User: The target is a SUKH-3 immunity protein from a Streptosporangiaceae toxin-antitoxin system.

Target sequence: MDHYCRLLDTAQWLEVGMSWTAIQSLAAPLSVADVAERLAGPEADIRMLDVREGPLYVPAVHIADCGSSIMLLDHVGEVVSWVPGLMDRLSEGARLWNVGWHVNGGNRLVYAVDGRVLVEVPALDRTAVYGAEPHALNHVLHLLPDPFTPLSKASAMAIIEMESGASLDLEWLEADQMAVILGHGE

Starting 67-residue minibinder: MSKKEKRKKLKSYKPALKVHIKSFEHLIKLFEKNADDEESKEVLKSLKKNLESSKKFYDKVVEELKK

The two are predicted to dock like this:
């Protein structure tokens, strides 16, 4: 049974908005601190925040070291995709996978390598694939079902785990986790 | 989806939409403070549009839950 189908059925609050990113170094190790610096600049502020309710109080992106990759999770669903050039910066010297959505749309899967977005899959629609190298994910894109079904979101998350080794589970989501604060003193 | 299942989903969405909306408001404040070029201004415009859509959806969820 698909783990991410069960996760999304249980943690239905994720359907309101989510952006989940995995970053895997190509060669030189990347730490949580390195990724936090790429995300929020030098001397990035990392605090422990509740994953579900922490964003009520401060703009933040949750971050975790998954061993084979560093992952980012944001509740708004848009930080990584909306900050100009951020995916390029996050993927320097690395592979990056991102899946995101929010309640009013914007479903997408993105793959970037070494500062360049190679694949974009808007609507999680495997028949409408774009990017500088749109075939770079062909070995896994067949796992995406028809778009606009609950299975499509879960399948995209499963692809990220298969490719990066990053994972999400309910226990992690219901706890305080490290978070990078996206502003100063406000 | 049954009426009962739809209602349960909407009850889960309501508090999550409050978090989502507040988070958009925080992000908008951050961009307003720092937006000084055309790309940043376009991002800000899009964030505000999405915030308004999320507020409308929140209102619809609240109305449905009153029924």
């Amino acid at each position: 049974m698909d783990h991410y189908c069960r996760l999304l059925d249980t943690a239905q609050w994720l359907e309101v908005g989510m952006s989940w990113t995995a970053i895997q170094s190509l060669a030189a190790p990347l730490s949580v601190a390195d990724v936090a610096e790429r995300l929020a600049g030098p001397e990035a502020d990392i605090r422990m925040l509740d994953v579900r309710e922490g964003p009520l109080y401060v703009p933040a992106v949750h971050i975790a070291d998954c061993g084979s990759s560093i992952m980012l999770l944001d509740h708004v669903g848009e930080v990584v995709s909306w900050v100009p050039g951020l995916m390029d910066r996050l993927s320097e010297g690395a592979r990056l996978w991102n899946v995101g959505w929010h309640v009013n749309g914007g479903n997408r899967l993105v793959y970037a390598v070494d500062g360049r977005v190679l694949v974009e899959v808007p609507a999680l629609d495997r028949t409408a694939v774009y990017g500088a190298e749109p075939h770079a994910l062909n070995h896994v894109l067949h796992l995406l079902p028809d778009p606009f079904t609950p299975l499509s979101k879960a399948s995209a998350m499963a692809i990220i785990e298969m490719e990066s080794g990053a994972s999400l589970d309910l226990e992690w989501l219901e706890a305080d986790q490290m978070a990078v604060i996206l502003g100063h003193g406000e | 989806m049954s009426k009962k299942e739809k209602r349960k989903k909407l009850k889960s969405y309501k508090p999550a939409l409050k978090v989502h909306i507040k988070s958009f408001e925080h992000l908008i404040k951050l961009f307003e403070k720092n937006a000084d070029d055309e790309e940043s201004k376009e991002v800000l415009k899009s964030l505000k549009k999405n915030l308004e859509s999320s507020k409308k959806f929140y209102d619809k969820v609240v109305e449905e839950l009153k029924k």

What site does the binder cover?

Model: A largely hydrophobic surface. Binder helix 1 runs from target E15 and V16 past L56 and V76 to P84, while helix 2 lies against target W82 and V103. All structures and binding effects here are computed, not measured.

User: Is the K9F/L27F candidate predicted to bind more or less avidly than the starting design?

Model: Far less avidly, so both mutations are dropped. Originally, binder K9 forms a salt bridge with target E15, and binder L27 rests on target V79. The candidate cannot be placed reliably, so its contacts are unknown. Lost charge pairing or crowding by an aromatic ring could be responsible.

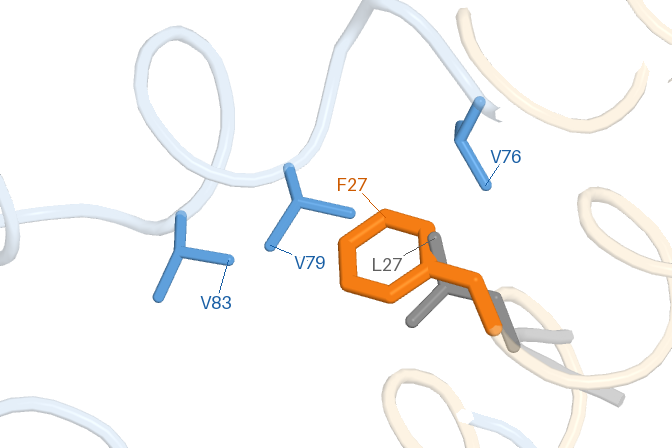
Binder L27F near target V76, V79 and V83, with the old side chain gray, the new orange and target residues blue. Here and below, any dashes link polar atoms that lie close in one sampled model; the text counts only contacts that most of the models share.

User: Does Y13F/S46M leave the target bound more firmly?

Model: No, about as firmly in the prediction, so the starting design stays. Without its hydroxyl, binder residue 13 loses a hydrogen bond to target E15 but still lies against E15 and V16. Binder M46 keeps the serine's contact with target W82, while binder L47 and N50 lose theirs.

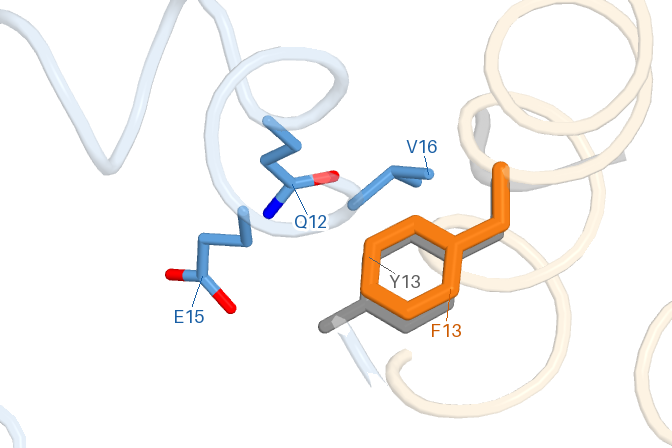
Binder Y13F beside target Q12, E15 and V16.

User: Is F57M a help, a hindrance or neither?

Model: Neither, as modelled, and it is not kept. Both side chains meet target V103 from helix 2, suggesting that a flexible hydrophobic group can replace the ring.

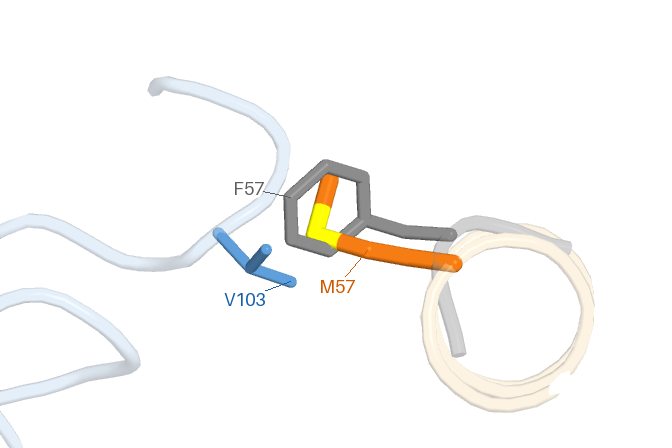
Binder F57M with target V103.

User: Does the S54T candidate bind less or more avidly?

Model: More avidly, by prediction, and it becomes the working design. On helix 2, serine only grazes target N104, whereas threonine hydrogen-bonds to it, perhaps because branching orients the hydroxyl. Elsewhere, binder H20 gains contacts with target G17 and H75 and a hydrogen bond to H102. Binder V19 loses target H75, and binder L47 and N50 lose target W82.

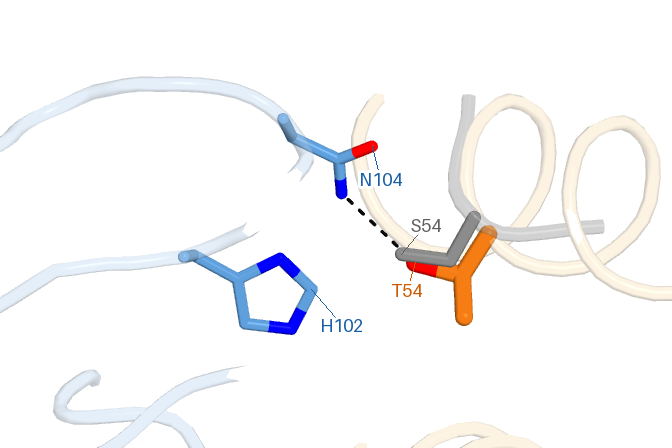
Binder S54T near target H102 and N104.

User: Does K3E/K8R hold the target more firmly than the working design?

Model: No, the expected hold is similar, so neither is adopted. Binder position 3 has no lasting target contact either way. Binder K8 skims target Q12, while R8 forms a salt bridge with target D9, and binder S46 loses target W82. The added charge pair brings no evident net gain.

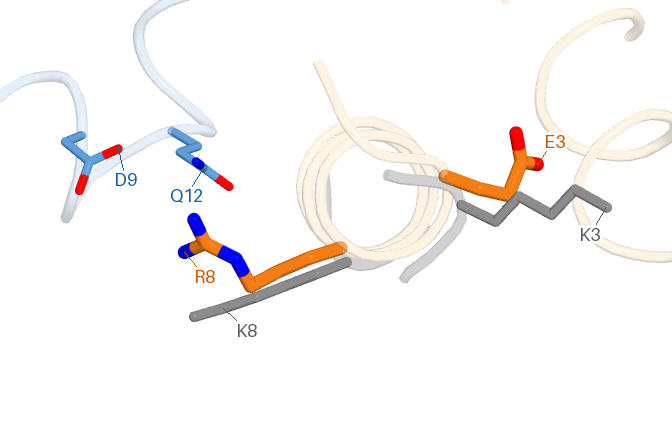
Binder K3E/K8R with target D9 and Q12.

User: What is your verdict on K8R/V43I?

Model: Neither help nor hindrance is predicted, and the working design stands. This time binder R8 merely brushes target Q12, as lysine does, so its salt bridge seems unreliable. Binder V43 touches target W82 and P84, whereas I43 retains only P84.

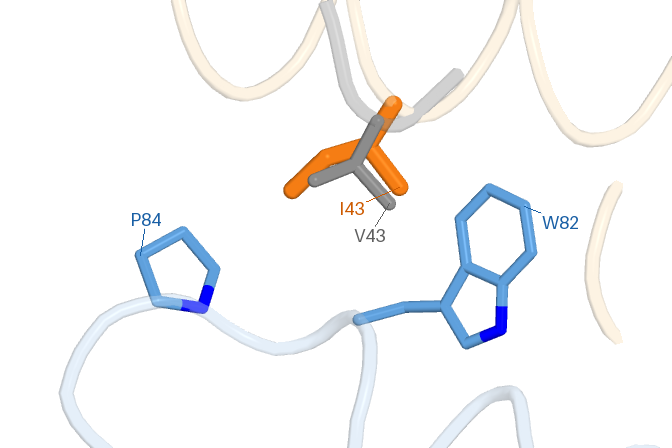
Binder V43I beside target W82 and P84.

User: Is binding more or less avid with Y13K/V19I?

Model: Far less avid, as computed, so the pair is discarded. Binder K13 replaces tyrosine's hydrogen bond and packing against target E15 with a salt bridge, and binder I19 trades target P55 for R52. Binder K9 switches from target E15 to D9. Binder S12 and H20 lose hydrogen bonds to target W13 and H102, respectively, though H20 gains one to the target H75 backbone. This rearrangement may be the cost, but neither mutation can be blamed individually.

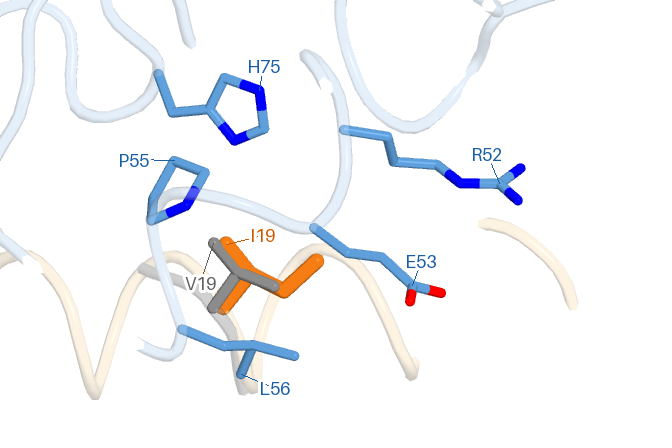
Binder V19I among target R52, E53, P55, L56 and H75.

User: Does S12A give a firmer hold?

Model: No, the modelled hold is much the same, and serine stays. Alanine gives up the hydrogen bond to the target W13 backbone but nestles against Q12, while binder L47 regains target W82. These changes may offset each other.

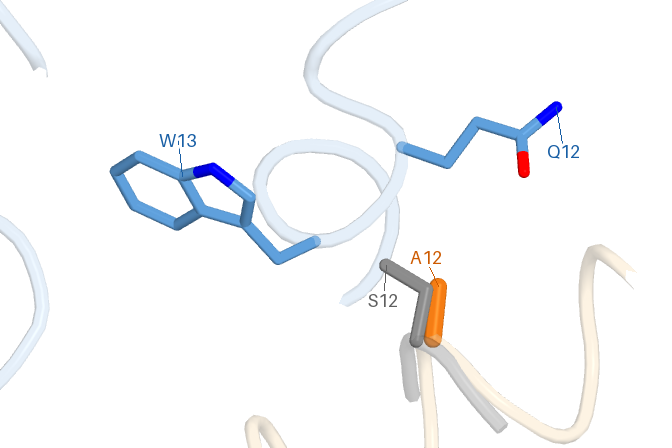
Binder S12A near target Q12 and W13.

User: Does S46R/S53G help, hinder or do neither?

Model: It is predicted to help, and both mutations join S54T in the working design. Binder R46 keeps the contact with target W82 and adds packing and a salt bridge with E78. Arginine plausibly suits this spot because its long chain can lie along a ring while its tip reaches an acid. Binder position 53 hardly meets target N104 before or after, though binder N50 now rests against it. The mutations' separate contributions are unknown.

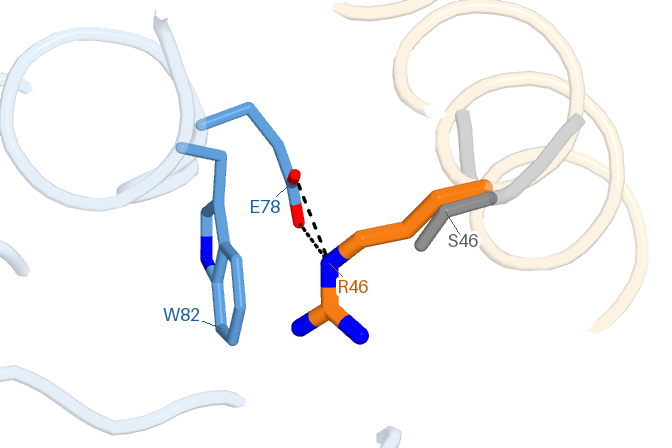
Binder S46R with target E78 and W82.

User: Does the A16H candidate bind more or less avidly than this working design?

Model: About equally avidly, by prediction, so alanine remains. Histidine keeps alanine's contacts with target W13 and V16 and also reaches R52 and H75. There seems to be room on this part of helix 1, but little reward for filling it.

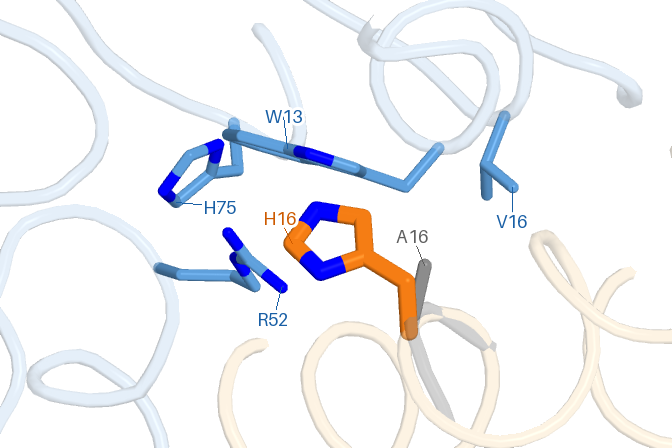
Binder A16H among target W13, V16, R52 and H75.

User: Is the target held more firmly with H26L/E39V?

Model: No, about as firmly in the model, and neither is kept. Binder L26 preserves packing with target Y57, V58 and P59 but loses histidine's hydrogen bond to the target L56 backbone. Binder V39 meets target P84 as glutamate does, while binder V43 loses that contact. Packing may matter more than polarity at the mutated positions.

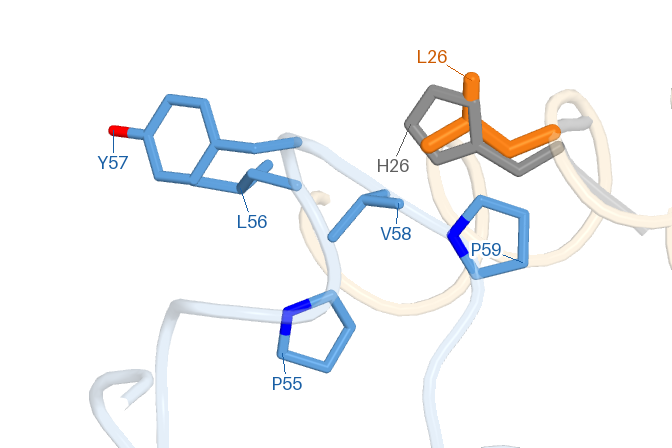
Binder H26L beside target P55, L56, Y57, V58 and P59.

User: How do you judge E39D/F57V: help, hindrance or neither?

Model: Neither, according to the prediction, so the working design is unchanged. Both helix 2 side chains shrink yet keep their partners, target P84 for binder D39 and target V103 for binder V57.

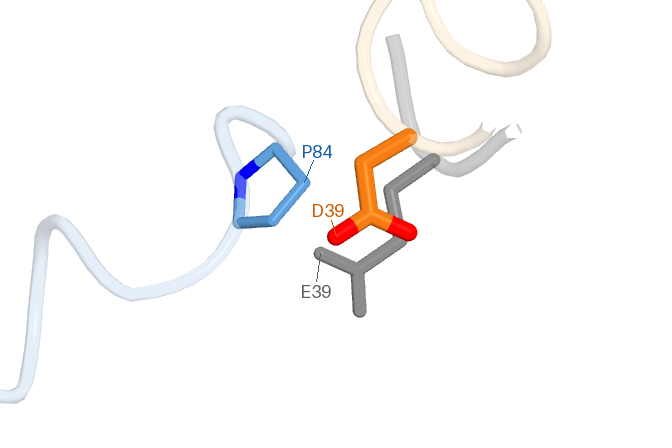
Binder E39D with target P84.

User: Does S12A/F24M make binding less or more avid?

Model: Less avid, as predicted, and it is set aside. Binder F24 sits against target V76, E78 and H102, while methionine only grazes the first two. Binder A12 again swaps its hydrogen bond for contact with target Q12. Binder R46 and N50 lose packing against target E78 and N104, respectively. S12A alone is neutral on an earlier design, which casts suspicion on F24M or the combination.

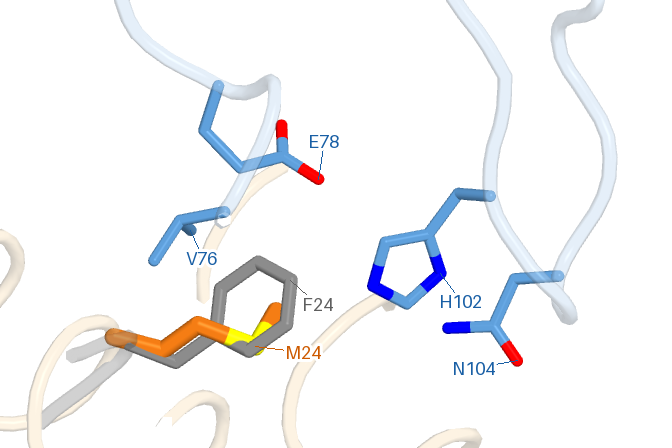
Binder F24M near target V76, E78, H102 and N104.

User: Does K18M/F24I leave the target more firmly bound?

Model: No, the computed grip is about equal, and neither is carried forward. Binder position 18 scarcely reaches target L56 either way. The packing lost with M24 is lost with I24 too, so that loss alone cannot explain the previous result. Here binder V19 gains target E53, and binder H20 hydrogen-bonds to both the backbone and side chain of target H75, which may compensate.

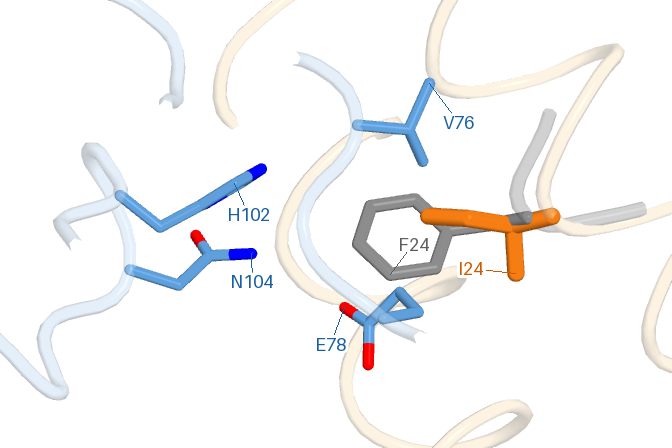
Binder F24I near target V76, E78, H102 and N104.

User: Is Y13H/S23G a help, a hindrance or neither?

Model: A predicted help, and both enter the working design. Binder H13 retains tyrosine's hydrogen bond to target E15 and its packing with E15 and V16, while exchanging packing against Q12 for a hydrogen bond to its backbone. Binder position 23 only skims target P55 and V76 as serine or glycine. Binder K9 adds packing with target E15, and binder H20 gains hydrogen bonds to target H75. Binder H26, L27 and R46 lose packing with target V58, V79 and E78, respectively. The richer hydrogen bonding may explain the gain, though neither mutation is isolated.

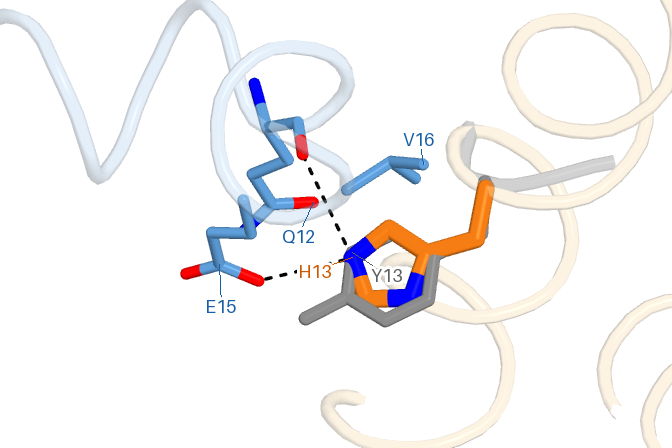
Binder Y13H beside target Q12, E15 and V16.

User: Which design is best overall?

Model: The one carrying Y13H/S23G/S46R/S53G/S54T, which has a confidently modelled interface and is predicted to bind far better than the start.

Final sequence: MSKKEKRKKLKSHKPALKVHIKGFEHLIKLFEKNADDEESKEVLKRLKKNLEGTKKFYDKVVEELKK

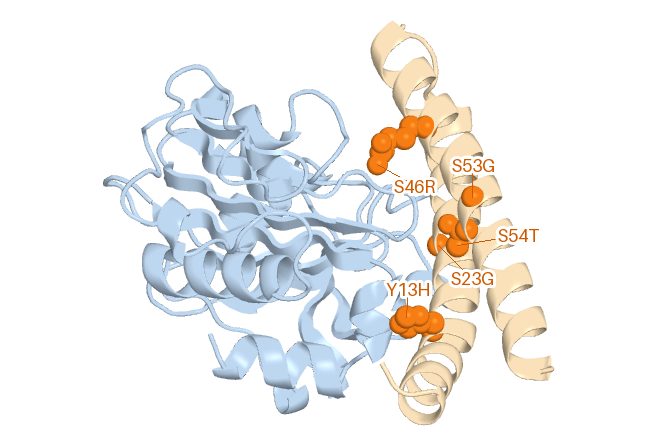
The whole final complex, with the target pale blue, the binder pale orange and side chains that differ from the start as orange spheres.

User: What does this target want from a binder?

Model: The predictions favor hydrophobic packing supported by well-placed polar groups. On helix 1, that means lysine at 9 and histidine at 13 facing target E15, and histidine at 20 bonding to target H75 and H102. Nonpolar binder residues at 16, 17, 19, 24, 27, 30 and 31 cover target V16, L56, P59, V76 and V83. On helix 2, they favor threonine at 54 for target N104, the only gain traced to one mutation, and arginine at 46 for target E78 and W82. Binder positions 26, 39 and 57 appear tolerant, and the glycines at 23 and 53 have no separately established benefit.

The combinations to avoid, by prediction, are K9F/L27F and Y13K/V19I, which both remove binder K9's pairing with target E15, and, less severely, S12A/F24M.